The starting design was an 84-residue minibinder that laid two helices and the long, acidic loop between them against the strands and an adjoining loop of its target, a MaoC-like domain-containing protein from Aliidongia.

Target sequence: MIFTPPAVPVTPVRGFEELSVGQRFQLGSVTLDRSDTIGFARDFDPQPFHLDDAAAASSMFGQLVASGMHTISAIFGLSVRSGVLKECNLGGSGMTDVKWVRPVRPGDVLSLELTVLNLIPSTRRPDRGTVHIRYDVTNQEDQPTLSLVLHHIVARV

Starting binder sequence: SKKLTDEDILEIVESTAESLVQILNGDDDDDYGDDDDDDAEEALEQMARNLSEFLENNVNDEALKKAIKALLAIIKAILAKLKQ

Folding the sequences together gives this model.
Amino acid sequence: MIFTPPAVPVTPVRGFEELSVGQRFQLGSVTLDRSDTIGFARDFDPQPFHLDDAAAASSMFGQLVASGMHTISAIFGLSVRSGVLKECNLGGSGMTDVKWVRPVRPGDVLSLELTVLNLIPSTRRPDRGTVHIRYDVTNQEDQPTLSLVLHHIVARV
Amino acid sequence: SKKLTDEDILEIVESTAESLVQILNGDDDDDYGDDDDDDAEEALEQMARNLSEFLENNVNDEALKKAIKALLAIIKAILAKLKQ
């Protein structure tokens, strides 16, 4: 996989209190090459249309496509590499509303934007809170491919 | 950065409503099962402030303003009951 940083560098968020509902981050892109696509699918999603060109040609996709599970992992890796939460991340509590909107092909460039949906102070721990962040993924033609919501546990400053 | 769409705003409202249910049920999973005292009142107060700032700075559509104000009214009613 090839990770490309955003044109405007991302300033890391220092903690829960520096986030605002509706805040957005553009986090750059990731490119899935053919060998990565097959390698991931071999271990984690060994469907014929992720592994074999002839099988994929006969499938509803018409050509080799990446596993949807791979695209989630790739865009999450992109978010981590961006460093946007590197100074405050404590973990995660869930993932909701996963939608695979469009197939991803080897060589596609996946661009990531985050939107802060909600900021939930911990009711039990004063040192942390939960951030609901929507991940929006578009391809090189500005077409949606994937959306999901991650629940990030982050430290308070 | 891109301007928030009406769908973005509706999803913010939905996430807020879901978290209210979690807080009222005592369903807080950000400490991986630790058993500490709850402070739902402070959490709801902060959520109301965050949502009020969002409304003031990001929402121009009158129907969406009305929906967010209704959600704020619900939060404030819950706070008033908790403070009795």
């Amino acid at each position: 996989m090839i990770f490309t940083p955003p044109a405007v560098p991302v300033t890391p968020v220092r903690g829960f209190e520096e986030l605002s509902v509706g805040q957005r981050f553009q986090l750059g892109s990731v490119t899935l090459d053919r060998s990565d696509t097959i390698g991931f699918a071999r271990d984690f999603d060994p469907q014929p249309f992720h592994l074999d060109d002839a099988a994929a040609a006969s499938s509803m996709f018409g050509q080799l496509v990446a596993s949807g599970m791979h695209t989630i992992s790739a865009i999450f890796g992109l978010s981590v590499r961006s460093g946007v939460l590197k100074e405050c991340n404590l973990g995660g509590s869930g993932m909701t509303d996963v939608k695979w909107v469009r197939p991803v092909r080897p060589g596609d460039v996946l661009s990531l934007e985050l939107t802060v949906l909600n900021l939930i102070p911990s009711t039990r721990r004063p040192d942390r809170g939960t951030v609901h962040i929507r991940y929006d993924v578009t391809n090189q033609e500005d077409q949606p491919t994937l959306s999901l919501v991650l629940h990030h546990i982050v430290a308070r400053v | 950065s891109k301007k928030l769409t009406d769908e973005d705003i509706l999803e913010i409202v939905e996430s807020t409503a879901e978290s209210l249910v979690q807080i009222l049920n005592g369903d807080d999973d950000d400490d991986y099962g630790d058993d500490d005292d709850d402070d739902a009142e402070e959490a709801l107060e902060q959520m109301a402030r965050n949502l009020s700032e969002f409304l003031e700075n990001n929402v121009n559509d009158e129907a969406l303003k009305k929906a967010i104000k209704a959600l704020l009214a619900i939060i404030k009613a819950i706070l008033a009951k908790l403070k009795q």

On the binder's first helix, Asp8 and Glu11 formed salt bridges with target arginines, Ile12 rested against the target's Val21 and Leu117, and Ser15 and Ser19 hydrogen-bonded to its Asn118. The acidic loop spread around the target's Ser122 to Arg128, while the second helix reached the target's Pro121 and Val21. All structures and effects on binding described here were computed, not measured. Each variant was made from the parent sequence, meaning the best design up to that point, and compared with it.

The first variant changed Lys2 to Tyr and Asn50 to Tyr. The backbone of Lys2 had hydrogen-bonded to the target's Arg24, while Asn50, in the second helix, only grazed the target's Val21 and Leu119. Predicted affinity fell, and the parent sequence was kept. The variant could not be placed reliably on the target, so its contacts offered no explanation.

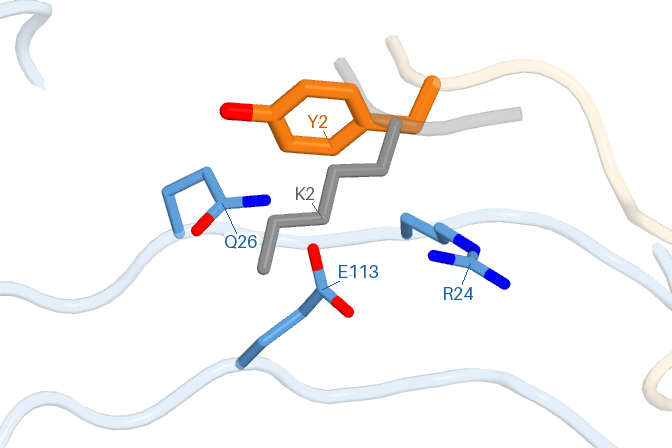
Lys2 to Tyr, with the old side chain in gray, the new one in orange, and target residues Arg24, Gln26 and Glu113 in blue. Only one of the repeated predictions is pictured each time, with dashes for its possible hydrogen bonds; only those that persist from model to model count as bonds in the text.

In the acidic loop, Asp29 to Glu was combined with Asp38 to Gly. Asp29 had lain against the target's Ser93, and Asp38 had hydrogen-bonded to its Thr123. Predicted affinity rose, and both changes were carried forward. Glu29 hydrogen-bonded to the target's Ser93, His132 and His151 and touched its Thr130, whereas Gly38 made little contact. The extra methylene of glutamate probably brought the carboxylate within reach of this polar cluster, although neither change was tested alone.

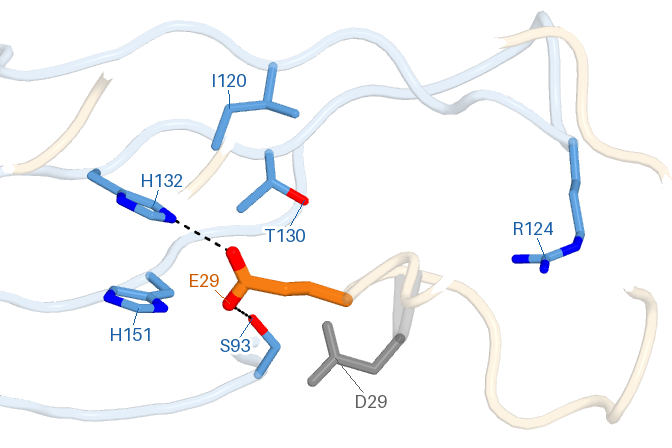
Asp29 to Glu, shown with target residues Ser93, Thr130, His132 and His151.

The next variant carried Lys3 to Arg, near the amino terminus, and Glu11 to Ser. Lys3 had brushed the target's Arg24; Glu11 had contacted its Leu117 and formed a salt bridge with its Arg134, but also lay near its like-charged Asp97. Predicted affinity was essentially unchanged, and neither change was kept. Arg3 made a backbone hydrogen bond to Arg24, and Ser11 still touched Leu117 while hydrogen-bonding to Arg134. These bonds may have offset the lost salt bridge.

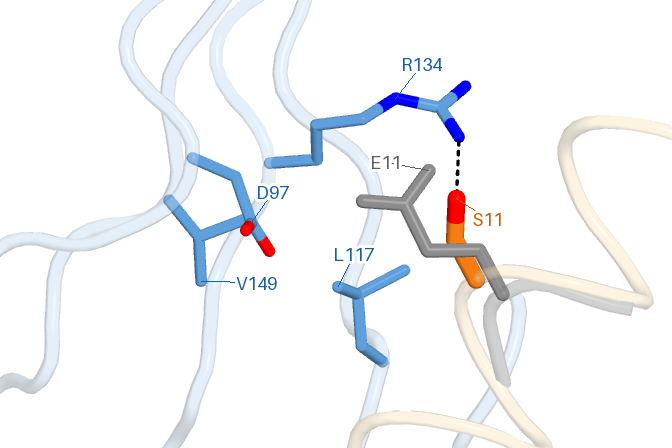
Glu11 to Ser beside the target's Asp97, Leu117, Arg134 and Val149.

Two loop changes followed, Asp30 to Tyr and Gly38 to Gln. Asp30 had hydrogen-bonded to the target's Ser122 and, through its own backbone, to the target's Arg128, and it also touched the target's Ile153. Gly38 had skimmed the target's Thr123 and Arg124. The pair was expected to reduce affinity and was discarded. Tyr30 retained only the Ile153 contact, and Gln38 remained peripheral. Loss of the aspartate's polar contacts was a plausible cause, though the glutamine could have contributed.

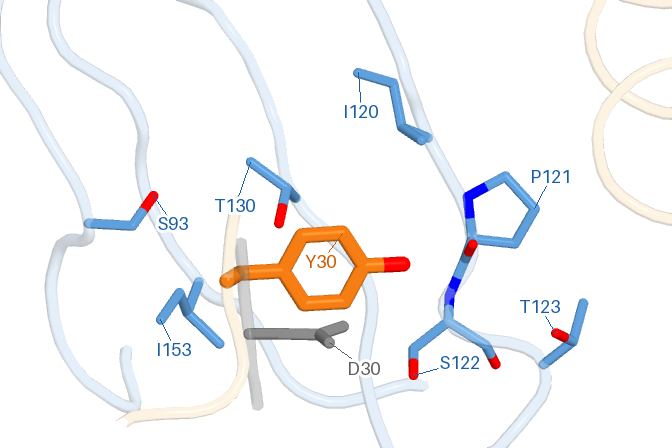
Asp30 to Tyr, with target residues including Ser122, Thr123 and Ile153.

Gly33 to Asp altered a loop residue that had no lasting contact with the target. Predicted affinity rose, and this variant became the parent sequence. Asp33 made no lasting contact either, so direct interactions did not explain the gain. Added negative charge near an arginine-rich surface, or a less flexible loop, might have helped.

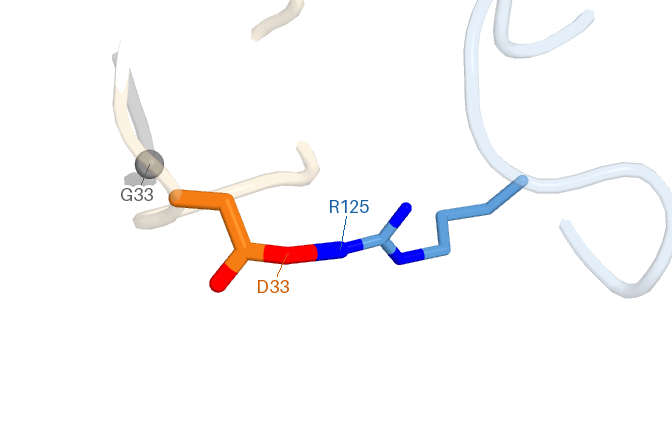
Gly33 to Asp, shown with the target's Arg125.

Thr16 to Asn, in the first helix, was paired with Gly38 to Trp. Thr16 had scarcely reached the target's Asn118, and Gly38 had only glancing contact with its Thr123 and Arg124. Together the changes were expected to enhance affinity, and both were adopted. Asn16 hydrogen-bonded to the backbone of the target's Leu117, while Trp38 lay against Thr123 and Arg124. The new amide bond, the broad surface of the indole ring, or both could have accounted for the gain.

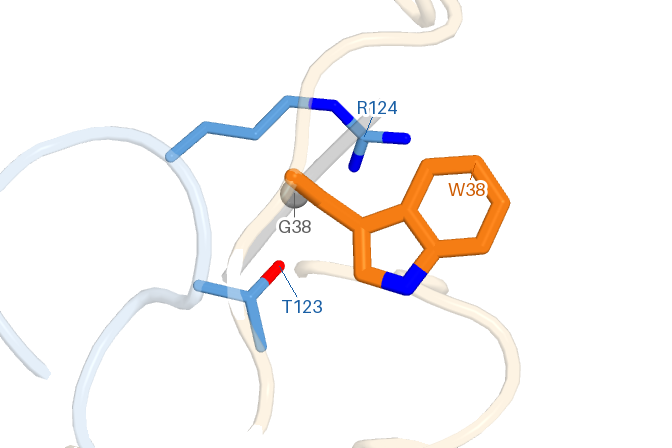
Gly38 to Trp beside target residues Thr123 and Arg124.

Neighboring positions in the first helix were then changed, Glu11 to Asn and Ile12 to Phe. Both original residues had touched the target's Leu117, with Glu11 also pairing with its Arg134 and Ile12 meeting its Val21. Predicted affinity fell sharply, and the variant was dropped. No dependable bound arrangement emerged. A phenyl ring may have been too bulky for the isoleucine's site, but its effect could not be separated from removal of the neighboring charge.

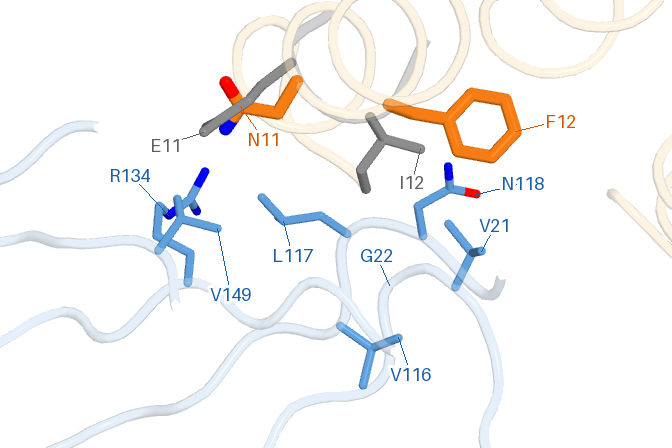
Ile12 to Phe and Glu11 to Asn, with target residues including Val21, Leu117 and Arg134.

Asp34 to Gly removed a loop side chain that had only brushed the target's Arg124. Predicted affinity held steady, so the parent sequence stood. Gly34 made a backbone hydrogen bond to Arg124, but such a bond in an exposed loop may do little more than replace one to water.

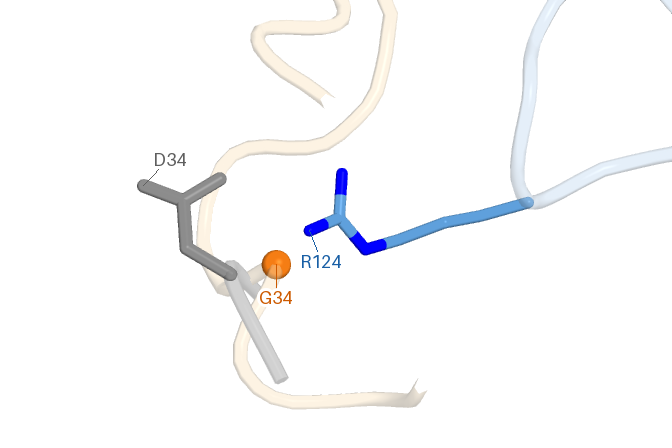
Asp34 to Gly near the target's Arg124.

Glu11 to Arg reversed the charge of the residue that touched the target's Leu117 and paired with its Arg134. This change was expected to reduce affinity and was not retained. Arg11 sat against the like-charged Arg134, and the binder's Asp8 also lost its salt bridge to that residue. Since serine had been tolerated here in a double variant, repulsion and the disturbance to Asp8 seemed likelier causes than the missing glutamate alone.

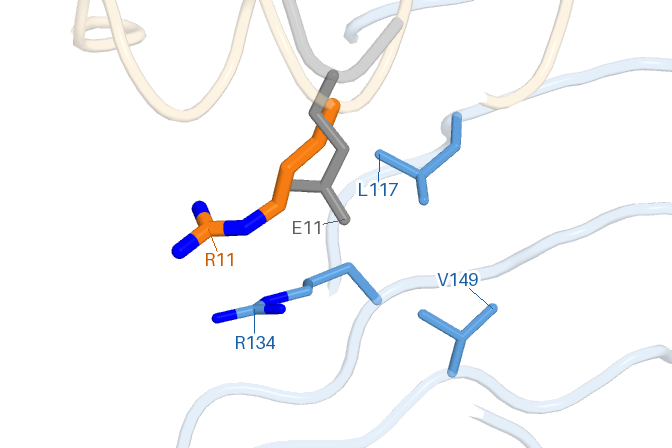
Glu11 to Arg, shown with target residues Leu117, Arg134 and Val149.

Another variant combined Ile23 to Met, in the first helix, with Glu29 to Tyr. Ile23 had rested on the target's Ile120, and Glu29 had hydrogen-bonded to its Ser93, His132 and His151. Predicted affinity fell steeply, leaving the parent sequence in place. Met23 preserved the Ile120 contact, but Tyr29 leaned on the target's Ile120, Thr130 and His132 without the glutamate's hydrogen bonds. Several contacts elsewhere also disappeared. Aromatic packing was probably a poor substitute for the polar network, although methionine may have shared the blame.

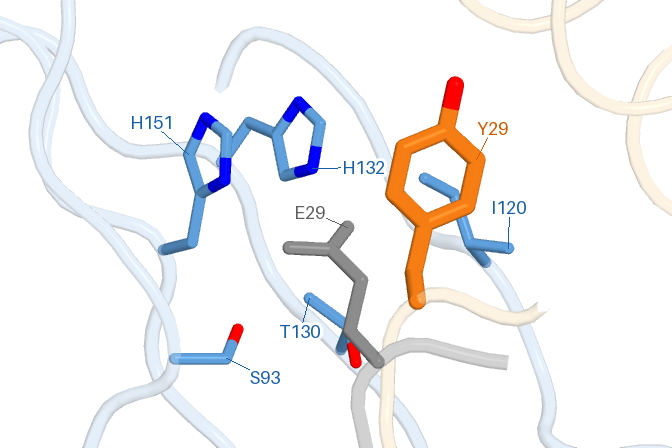
Glu29 to Tyr among the target's Ser93, Ile120, Thr130, His132 and His151.

Asp8 to Ala was tested with Glu53 to Arg. Asp8 had formed salt bridges with the target's Arg24 and Arg134, whereas Glu53, in the second helix, hardly touched its Ser20. The combination was expected to reduce affinity greatly and was rejected. Ala8 made only faint contacts, and Arg53 made none that persisted. Removing a carboxylate shared between arginines was the likeliest cause, though added positive charge may also have mattered.

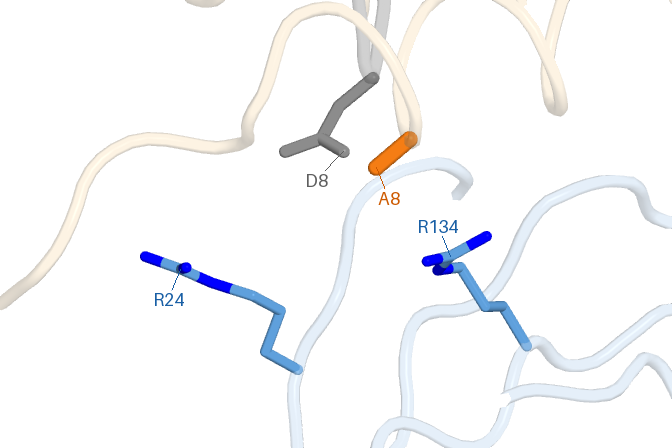
Asp8 to Ala, shown with target residues Arg24 and Arg134.

Next came Asn16 to Leu and, in the loop, Asp37 to Tyr. Asn16 had hydrogen-bonded to the backbone of the target's Leu117, and Asp37 had grazed its Arg124. There was a large fall in predicted affinity, and neither change was kept. Leu16 contacted the target's Asn118, and Tyr37 made a backbone hydrogen bond to Arg124, but the binder's Asp30 lost a salt bridge to the target's Arg128. That loss and the leucine side chain's inability to hydrogen-bond could both have contributed.

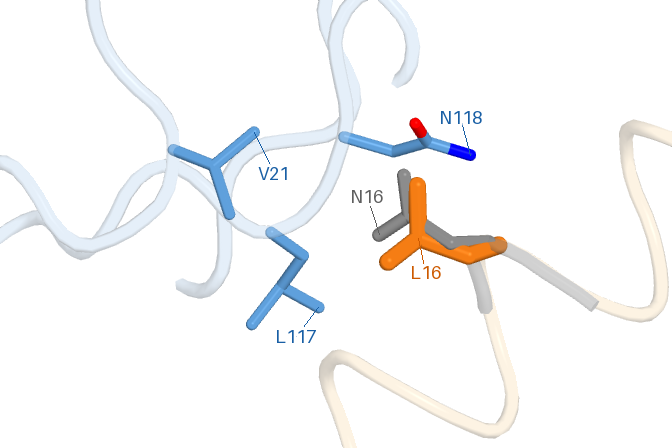
Asn16 to Leu beside the target's Val21, Leu117 and Asn118.

Glu11 to Leu and Ile12 to Ala replaced, respectively, a salt-bridge partner of the target's Arg134 and the side chain spanning its Val21 and Leu117. Predicted affinity fell, and the parent sequence was retained. Leu11 touched the target's Leu117, Arg134 and Val149, while Ala12 reached only Leu117. Farther along the helix, Ser19 and Ile23 lost contact with the target's Ile120. The new nonpolar contacts apparently failed to make up for the lost charge pair and packing.

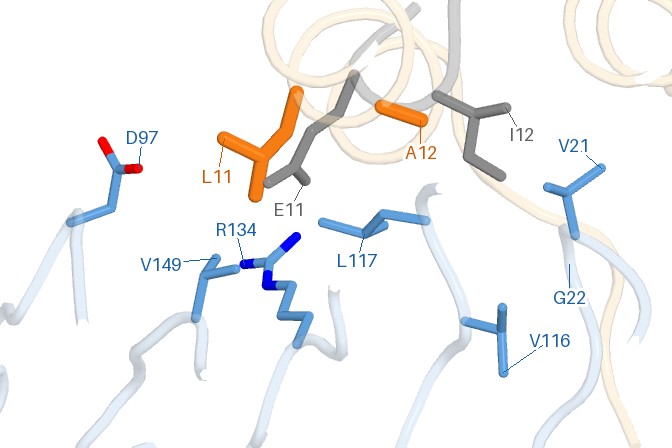
Glu11 to Leu and Ile12 to Ala, with target residues including Val21, Leu117, Arg134 and Val149.

Leu4 to Val, just before the first helix, was combined with Ala40 to Ile in the second. Leu4 had lain across the target's Gly22 and Arg24, and Ala40 had just reached its Thr123. These changes were expected to reduce affinity substantially and were set aside. Val4 kept the contact with Gly22 but not Arg24, and Ile40 remained marginal. Valine may have been too short, although this modest difference in contacts did not fully explain so large an effect.

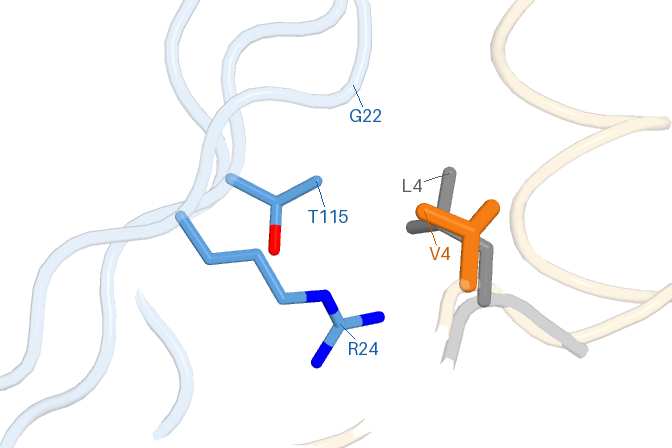
Leu4 to Val near target residues Gly22, Arg24 and Thr115.

Glu53 to Asn neutralized a second-helix residue in slight contact with the target's Ser20. Predicted affinity stayed about the same, and the change was not adopted. Asn53 had no persistent partner on the target, suggesting that this position contributed little to the interface.

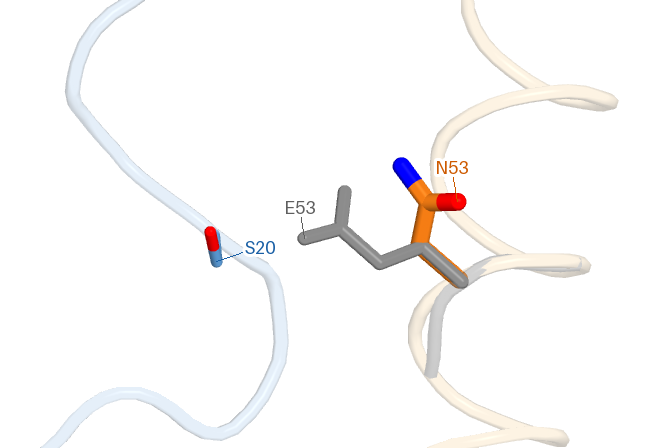
Glu53 to Asn, shown with the target's Ser20.

Ala43 to Pro changed a residue early in the second helix that rested against the target's Pro121. Predicted affinity rose, and the proline entered the parent sequence. Pro43 kept that contact and added one with the target's Thr123. Its ring probably fitted the target loop more fully, and proline's constrained backbone is generally better tolerated near the start of a helix than in the middle.

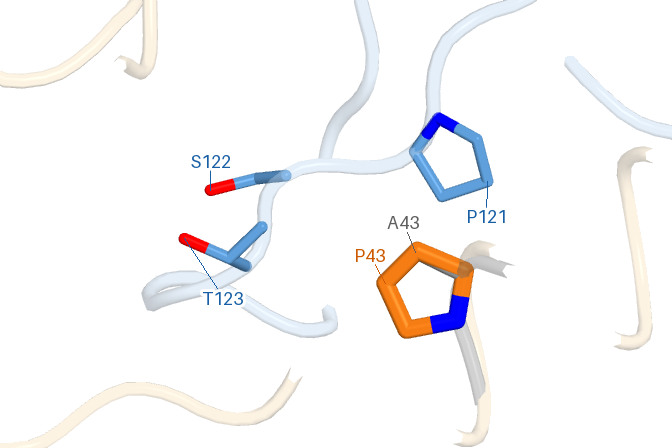
Ala43 to Pro beside target residues Pro121, Ser122 and Thr123.

Val13 to Ile enlarged a first-helix residue that had no sustained contact with the target. Predicted affinity was effectively unaltered, and valine was kept. Ile13 likewise stayed out of the interface, so its extra carbon presumably had no target surface to meet.

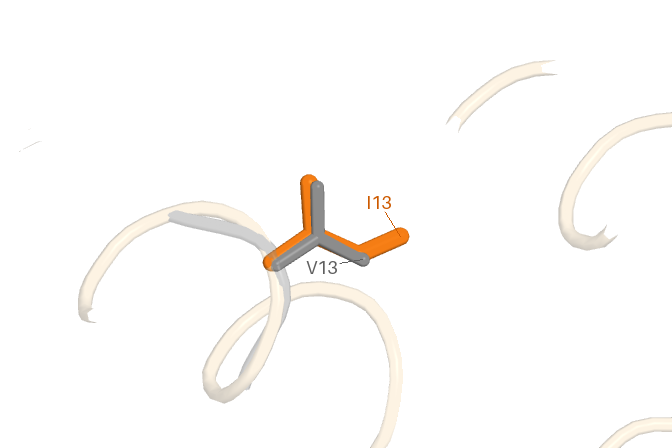
Val13 to Ile, with no target residue near enough to be drawn.

Asn58 to Asp introduced a charge in the second helix, where asparagine had lightly touched the target's Val21. No appreciable change in affinity was predicted, and the parent sequence stood. Asp58 made the same faint contact, probably too peripheral to matter. The binder's Asp35 lost a salt bridge to the target's Arg124 without evident net cost.

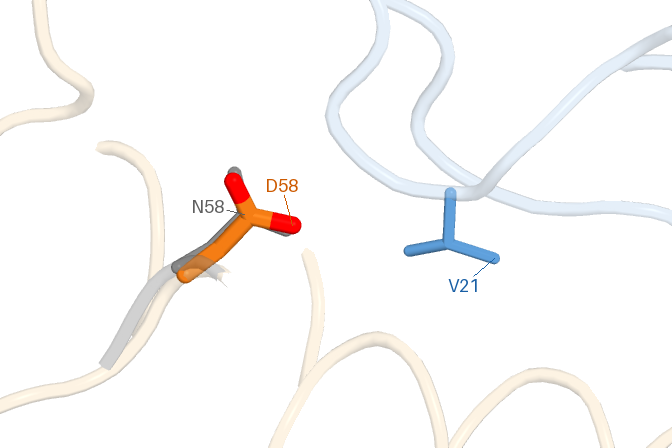
Asn58 to Asp near the target's Val21.

The best design overall therefore carried Thr16 to Asn, Asp29 to Glu, Gly33 to Asp, Asp38 to Trp (by way of glycine) and Ala43 to Pro. Its predicted affinity was far above that of the starting design, and its interface was modelled with confidence.

Final binder sequence: SKKLTDEDILEIVESNAESLVQILNGDDEDDYDDDDDWDAEEPLEQMARNLSEFLENNVNDEALKKAIKALLAIIKAILAKLKQ

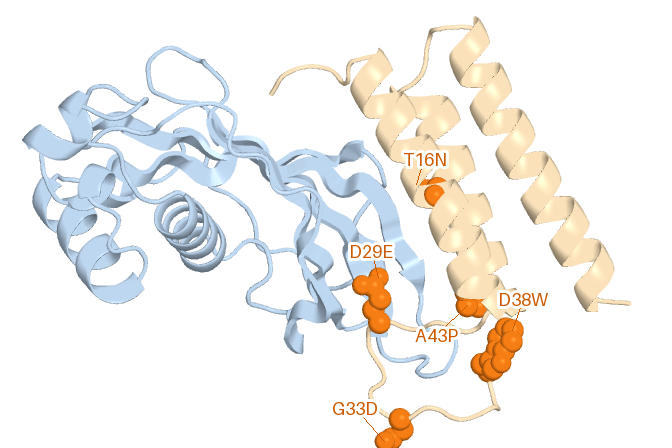
The whole final complex, with the target in pale blue, the binder in pale orange and side chains that differ from the start as orange spheres.

Taken together, the predictions favored a binder that met this target's arginines with carboxylates and its small nonpolar patches with closely sized side chains. In and around the first helix, that meant Asp8 paired with the target's Arg24 and Arg134, Leu4 reaching its Arg24, Ile12 covering its Val21 and Leu117, and Asn16 bonded to its backbone. Binder position 11 suited glutamate and appeared to tolerate serine. In the loop, the favored residues were Glu29, long enough to reach the target's Ser93, His132 and His151, Asp30 beside its Ser122 and Arg128, and another acid at binder position 33. The rings of Trp38 and Pro43 covered parts of the target segment from Pro121 to Arg124.

The predictions disfavored positive charge at binder position 11. With less certainty, because the changes came in pairs, they also argued against removing the acid at position 8, shortening Leu4, making Ile12 much larger or smaller, or replacing the hydrogen-bonding side chains at 16, 29 and 30 with nonpolar or aromatic ones. Mild changes at binder positions 13, 53 and 58, at or beyond the edge of the interface, offered no predicted gain.